Editing an antibody Fv against a Mesorhizobium DUF2274 protein

A glutamate on one helix of the target, a DUF2274 domain-containing protein from an unclassified Mesorhizobium, faces both a positive and a negative side chain of the starting antibody. All structures and binding outcomes here come from prediction, not measurement.

Target sequence: MLFPGQVVMSDELEMLTRVCRTACNERDIPLDSPQAQTLASHVLKLFLNGLMGEEELLSAERNRMKRQAHIAA

Starting Fv: VH: EVQLQQSGPELVRPGASMKISCKASGYTFTLTLMNWVKQSHGKNLEWIGLILPEFGLVSYNQKFKGKATLTVDKSSSTAYMELLSLTSEDSAVYYCAREIGSPQGFNALEYWGQGTTLTVSS VL: QAVVTQESALTTSPGETVTLTCRSSTGAITDGNGANWVQEKPDHLFTGLIGGTSNRFPGVPARFSGSLIGDKAALTITGAQTEDEAIYFCALSIKNLRVFGGGTKLTVL

Computed backbone of the complex, before any changes:
Amino acid sequence: MLFPGQVVMSDELEMLTRVCRTACNERDIPLDSPQAQTLASHVLKLFLNGLMGEEELLSAERNRMKRQAHIAA
Amino acid sequence: EVQLQQSGPELVRPGASMKISCKASGYTFTLTLMNWVKQSHGKNLEWIGLILPEFGLVSYNQKFKGKATLTVDKSSSTAYMELLSLTSEDSAVYYCAREIGSPQGFNALEYWGQGTTLTVSS
Amino acid sequence: QAVVTQESALTTSPGETVTLTCRSSTGAITDGNGANWVQEKPDHLFTGLIGGTSNRFPGVPARFSGSLIGDKAALTITGAQTEDEAIYFCALSIKNLRVFGGGTKLTVL
Repeated sequence: MLFPGQVVMSDELEMLTRVCRTACNERDIPLDSPQAQTLASHVLKLFLNGLMGEEELLSAERNRMKRQAHIAA
Repeated sequence: EVQLQQSGPELVRPGASMKISCKASGYTFTLTLMNWVKQSHGKNLEWIGLILPEFGLVSYNQKFKGKATLTVDKSSSTAYMELLSLTSEDSAVYYCAREIGSPQGFNALEYWGQGTTLTVSS
Repeated sequence: QAVVTQESALTTSPGETVTLTCRSSTGAITDGNGANWVQEKPDHLFTGLIGGTSNRFPGVPARFSGSLIGDKAALTITGAQTEDEAIYFCALSIKNLRVFGGGTKLTVL
């Protein structure tokens, strides 16, 4: 479960920010938007559930966004 | 432009707690790491920790676990550091510093706040 | 506990090239340590100069450059100016810890 004040290693926080910013930039999602917050929440939930690699997190988020676009279409 | 405005100087008694604020402007606060740094005797710098404002996730230097607590208020783009159980050894200047992320990891403490002087008197 | 070591003081003259170094007790510094160089001028004025070993931040004069030299990180000032008199800190990321050096006081006479 994710909650404020949860301790994470600094290298992991750097990696998480890279994944979130990369995924947002690829989709032209403004970083101060609700969509960016939703994306960040999903990435962090994956990380806390054990998906800890940068490339794996980015791939998972890319695939989630493809599924969401297909469902909405 | 990027600005980090810290709260003013504080004089406190030993055993007290106090909270320093760092108001950020000119950039996207929530997905940008905020670092806190202690400068002792006008010279030595020690990294205290950092916070990711989205969700308030933190990383601490082990030396400051139990001494410092980092939080944020996203609605006001303000980071906070609370210092607990103050002693004269906590007298220092404290800075917030924005970390610019890069594709290759830890990159930059580019922008620093003006510093907050804390004096713990007996 | 990692210790980051810098020269305590260096003196140069206007127009000269001076190199400040930063060494880690844990081994050779690599790009993975993300070496940062930060300038402190009087009244606690801190400004980042270099990050990621060699990336100069916008607005930083081109005379400042960062590199790896042997096992160390280095800040080179090519054509030092009187306003470059300051204290210079390096900072490294080492095993999830950000570690500052003790700072180099640069005097420009």

Numbering runs sequentially along each chain. That glutamate, target E14, forms a salt bridge with VL R98 and lies near VH E99. CDR-H1 reaches target R21, L31 and D32, CDR-H2 covers target L13, A40, L44 and the loop leading to V8, and CDR-L3 meets target M9 through D11. Each variant is made from, and compared with, the best so far, called the working design.

1. What follows from G to T at VH position 56 and F to P at VH position 106? G56 shares a backbone hydrogen bond with target G5, and F106 grazes target E14. Predicted binding is about the same, so the starting design stays. T56 keeps the bond and adds contact with target P4, while VH L31 loses its backbone bond to target R21. Small gains and losses may cancel.

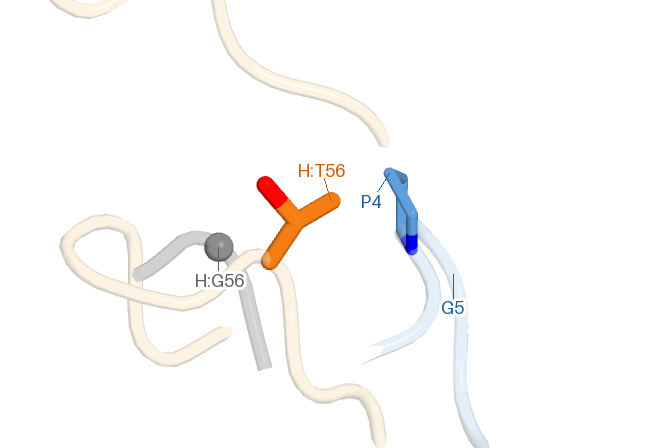
G to T at VH position 56 beside target P4 and G5, with old side chains gray, new ones orange and target residues blue. Only one of the repeated predictions is pictured each time, with dashes for its possible hydrogen bonds; a bond that most other predictions lack is treated as absent in the text.

2. How does the Fv respond to S to G at VL position 93 and N to D at VL position 96? S93 brushes target D11; N96 lies against target M9 and D11 and hydrogen bonds to the S10–D11 stretch. Affinity is expected to hold level, and neither edit is kept. G93 makes no steady contact. D96 preserves the bonding, which perhaps offsets placing a negative charge near target D11.

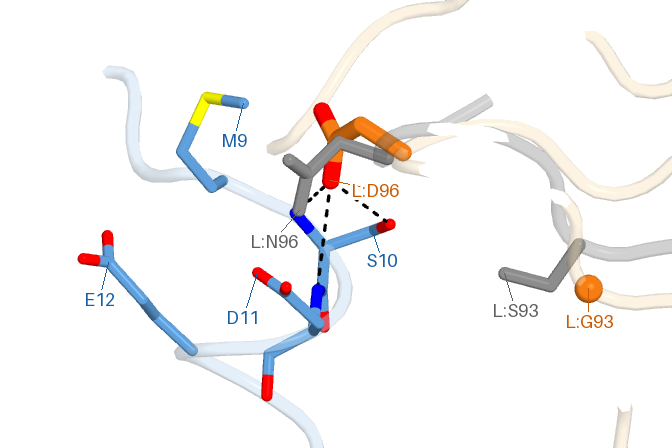
N to D at VL position 96 and S to G at VL position 93, with target M9 through E12.

3. Consider T to S at VH position 30, which skims target L31, and E to V at VH position 54, which skims target Q37 and A40: what happens? The result is a large predicted gain, and this variant becomes the working design. Both new residues touch the same neighbors just as lightly, so contacts do not explain it. Removing a charge beside a largely nonpolar helix face may help, but neither edit is tested alone.

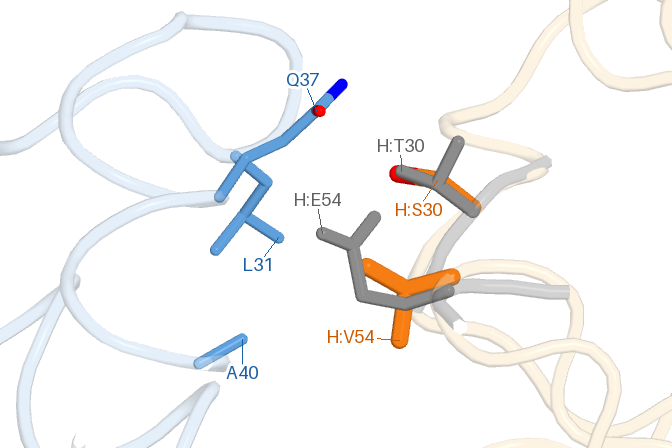
E to V at VH position 54 and T to S at VH position 30, near target L31, Q37 and A40.

4. What comes of S to W at VH position 30 and R to N at VL position 98? S30 is at the edge of target L31, and R98 pairs with target E14. This variant is expected to be a weaker binder and is set aside. W30 spreads across target L31, A36, Q37 and A40 and bonds to the L31 backbone, but N98 has no lasting contact. The lost salt bridge plausibly outweighs the added packing.

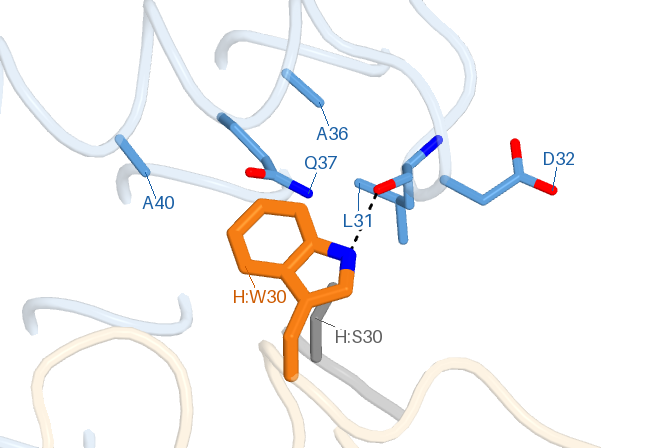
S to W at VH position 30, with target L31, D32, A36, Q37 and A40.

5. Where do T to H at VH position 32 and A to S at VH position 108 lead? T32 hydrogen bonds to target R21, whereas A108 has no steady partner. The pair is expected to reduce affinity and is dropped. H32 still bonds to R21 and now leans on it, but the VH L31 backbone bond to R21 disappears. The ring may unsettle the loop, although variant 1 loses that bond without harm.

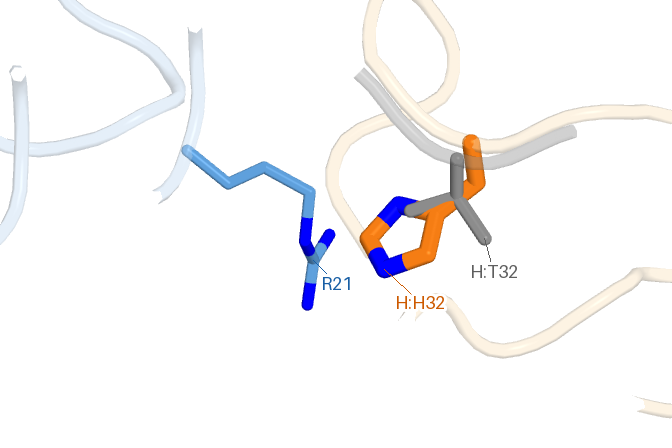
T to H at VH position 32 beside target R21.

6. What is the effect of T to A at VH position 28 and N to L at VH position 107? T28 rests against target L31 and D32, and N107 only just reaches target E14. Predicted binding is stronger, and both edits enter the working design. A28 and L107 keep those contacts, while VH V54 settles against target A40. That closer nonpolar fit might contribute, though it cannot be assigned to either edit.

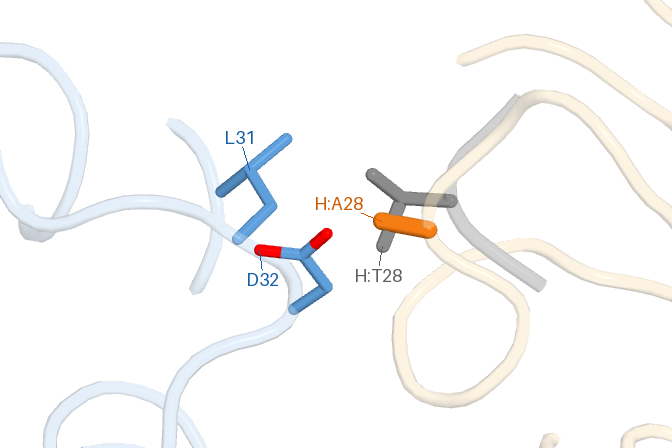
T to A at VH position 28 beside target L31 and D32.

7. How do L to I at VH position 57 and S to N at VH position 59 fare? L57 sits among target L2, V8 and L13; S59 hydrogen bonds to the backbone of target V8 and S10. The computed affinity hardly moves, leaving the working design as it is. I57 also reaches target L44, and N59 keeps the V8 bond while losing that to S10. Retaining a hydrophobe at 57 and a polar group at 59 probably preserves the essentials.

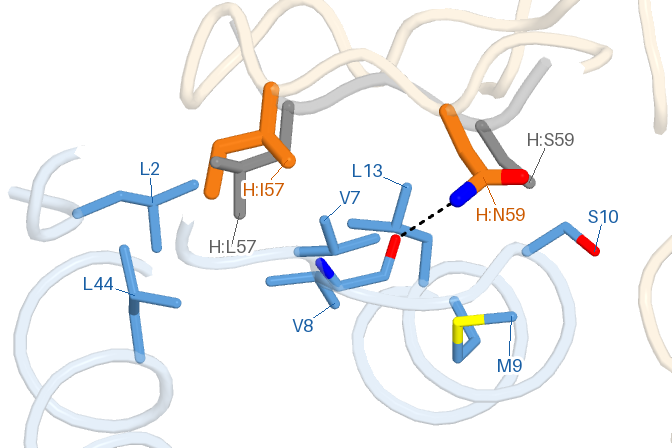
L to I at VH position 57 and S to N at VH position 59, with target L2, V8, S10, L13 and L44.

8. What about L to W at VH position 31 and L to N at VH position 33? VH L31 contacts target C20 and bonds through its backbone to target R21, while L33 lies against target E14. A large predicted loss rules the pair out. W31 extends to target L31, A36 and A40, but VH A28 loses its contacts and VH T32 its bond to R21. N33 merely brushes target L13. The tryptophan may displace its neighbors, or the leucine at 33 may be missed.

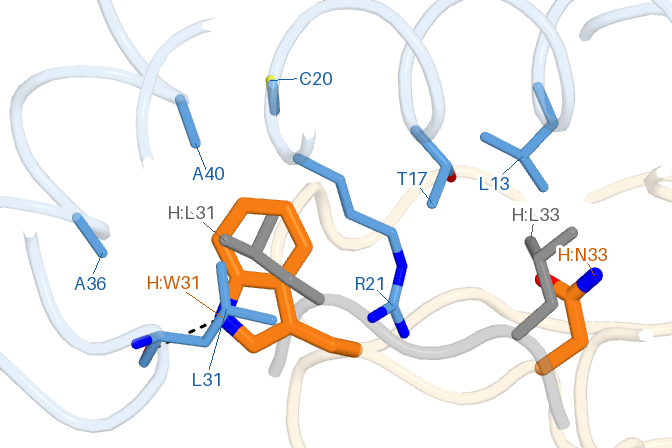
L to W at VH position 31 and L to N at VH position 33, with target L13, C20, R21, L31, A36 and A40.

9. T32 bonds to target R21, and G101 lightly touches it, so what do T to I at VH position 32 and G to F at VH position 101 do? Predicted binding is much weaker, and neither is carried forward. F101 lies against target R18 and R21, but I32 cannot hydrogen bond through its side chain, and VH L31 lets go of target C20 and R21. Nonpolar contact seems a poor substitute for the arginine's polar partners.

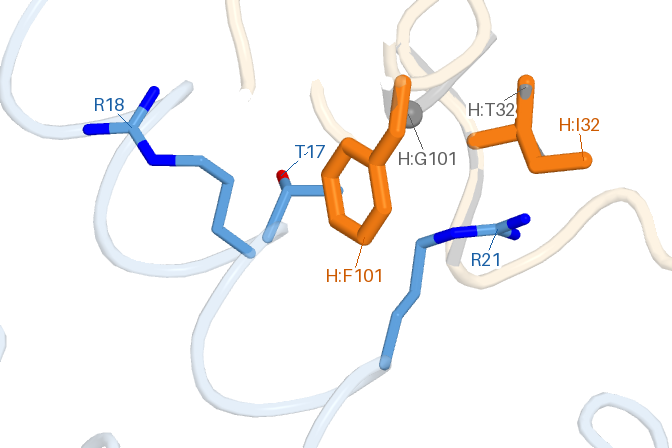
G to F at VH position 101 and T to I at VH position 32, with target T17, R18 and R21.

10. What results from F to L at VH position 55 and S to I at VH position 59? F55 covers target A40 and L44, and S59 bonds to the target backbone at V8 and S10. The combination is computed to be strongly unfavorable and is discarded. L55 holds the same neighbors, while I59 contacts target M9, S10 and L13 without hydrogen bonding. Covering backbone polar groups with a hydrophobe is a likely cost, despite new bonds from CDR-H1 to target D32.

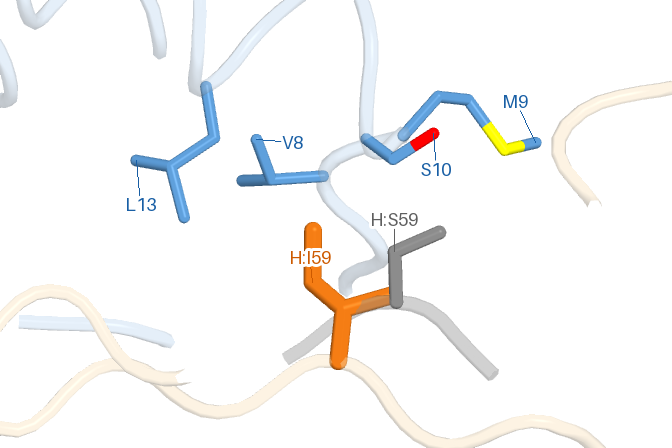
S to I at VH position 59, with target V8, M9, S10 and L13.

11. How does binding respond to L to Y at VH position 107 and N to L at VL position 96? L107 grazes target E14, and N96 is hydrogen bonded along target S10 and D11. The variant is expected to be a far weaker binder, so the working design stands. Y107 remains peripheral; L96 keeps its packing and backbone bond but has no side-chain bonds. A bulky hydrophobe may suit this polar spot poorly, though the tyrosine could also be responsible.

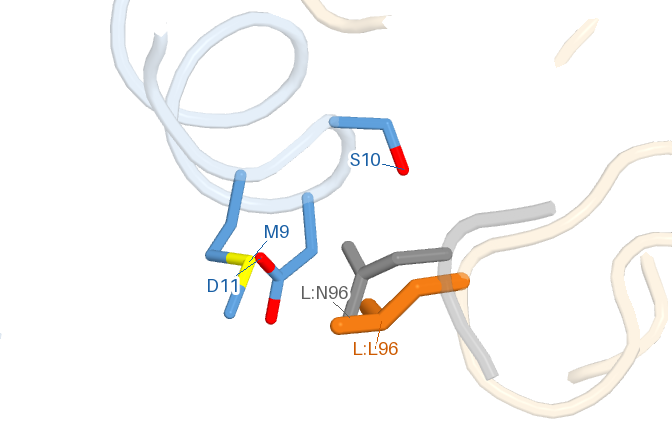
N to L at VL position 96 beside target M9, S10 and D11.

12. What happens with L to R at VH position 31 and G to A at VH position 56? VH L31 engages target C20 and R21, and G56 bonds to the backbone of target G5. The predicted loss is large, and the edits are dropped. The complex cannot be modelled reliably, so new contacts are unknown. Since position 56 accepts threonine in variant 1, suspicion falls on the arginine, a positive charge introduced near target R21.

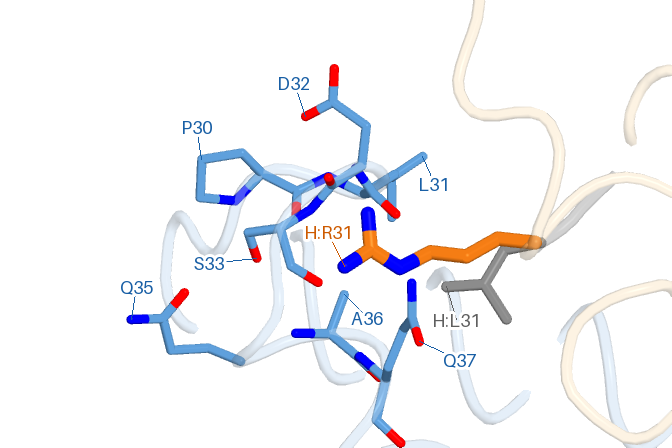
L to R at VH position 31, laid onto the earlier design's pose, with target P30 through S33 and Q35 through Q37.

13. What do A to K at VH position 28 and S to F at VH position 59 bring? A28 meets target L31 and D32, and S59 bonds to the backbone of target V8 and S10. They are expected to reduce affinity sharply and are not kept. No dependable binding arrangement emerges. Phenylalanine, like isoleucine in variant 10, cannot supply the serine's bonds and may crowd the loop, but the lysine's share is unknown.

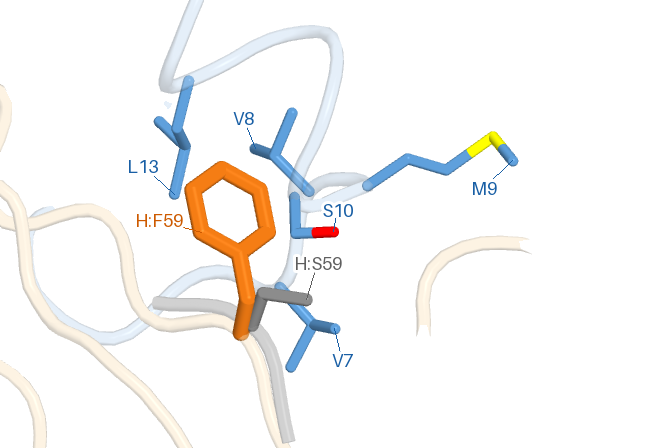
S to F at VH position 59, laid onto the earlier design's pose, with target V7 through S10 and L13.

14. How about V to A at VH position 58 and S to K at VL position 93? V58 contacts target G5 and V7 and pairs with the backbone of target Q6 and V8; S93 has no steady contact at this stage. These edits are expected to enhance affinity and join the working design. A58 gives up the backbone pairing, while K93 forms a salt bridge with target E14, and VH F55 reaches target L16. The added charge pairing is a plausible cause, though it is not isolated.

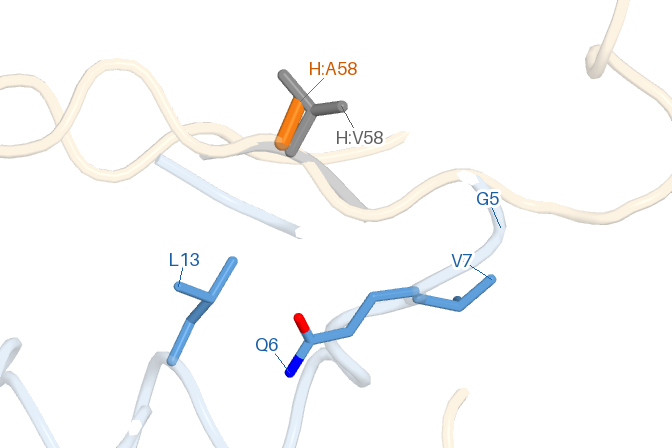
V to A at VH position 58, with target G5, Q6, V7 and L13.

15. What follows from L to V at VH position 52 and N to G at VL position 96? L52 rests on target L13, and N96 lies along target M9 through D11. Predicted binding is essentially unchanged, and the working design is retained. V52 still meets L13, G96 keeps only its backbone bond to S10, and VH T32 releases target R21. The asparagine's side-chain bonds thus appear dispensable, so their absence alone probably does not explain variant 11.

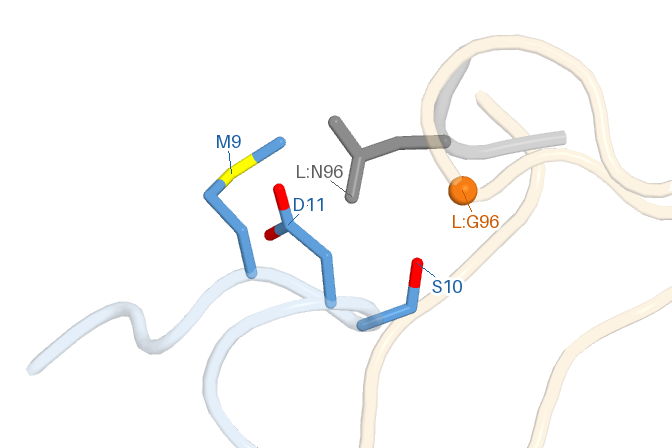
N to G at VL position 96 beside target M9, S10 and D11.

16. What is the outcome of L to V at VH position 50 and L to Y at VH position 52? Both leucines touch target L13, and L50 also meets target S10. The pair is computed to be highly unfavorable and is left behind. V50 loses contact, Y52 stays on L13 and bonds to target E14, and the Fv shifts, breaking the bonds from VH L31 and T32 to target R21. Shortening one side chain while enlarging the other probably spoils the fit around L13.

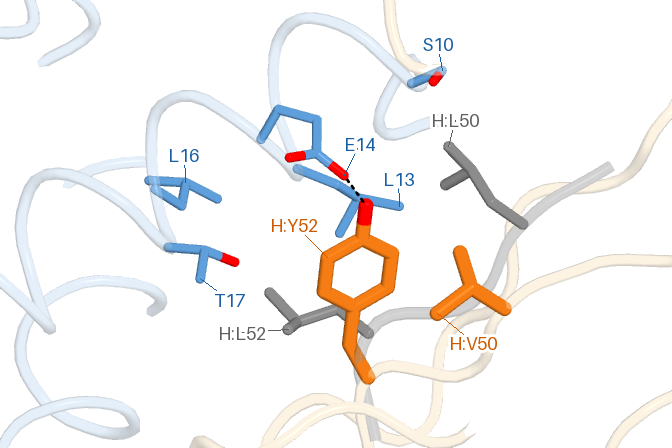
L to Y at VH position 52 and L to V at VH position 50, with target S10, L13, E14, L16 and T17.

The best design is variant 14, which also carries the edits of variants 3 and 6. It has a confidently modelled interface and is expected to be a much stronger binder than the start.

Final Fv: VH: EVQLQQSGPELVRPGASMKISCKASGYAFSLTLMNWVKQSHGKNLEWIGLILPVFGLASYNQKFKGKATLTVDKSSSTAYMELLSLTSEDSAVYYCAREIGSPQGFLALEYWGQGTTLTVSS VL: QAVVTQESALTTSPGETVTLTCRSSTGAITDGNGANWVQEKPDHLFTGLIGGTSNRFPGVPARFSGSLIGDKAALTITGAQTEDEAIYFCALKIKNLRVFGGGTKLTVL

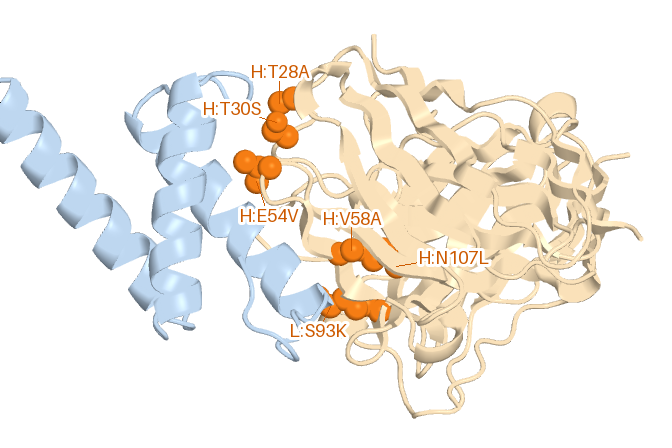
The final complex, target pale blue and binder pale orange, with side chains that differ from the start as orange spheres.

Because edits come in pairs, the preferences of single positions remain inferences. The predictions favor positive side chains at VL 93 and 98 facing target E14, and aliphatic ones at VH 50, 52 and 57 around target L13. They favor V at VH 54 and F at VH 55 against the helix bearing target A40 and L44. VH 59 appears to need a compact polar residue, S or N, for the target backbone near V8. In CDR-H1, small residues at 28 and 30 with L31, T32 and L33 keep the loop seated beside target R21.

The predictions disfavor large or charged replacements at VH 31, hydrophobes at VH 59, and changes that strip target R21 of its hydrogen bonds or remove the salt bridge from VL R98. VL 96 tolerates N, D or G, while leucine is suspect. Above all, extra contact from a large aromatic side chain brings no predicted gain in these variants, where established interactions are lost alongside it.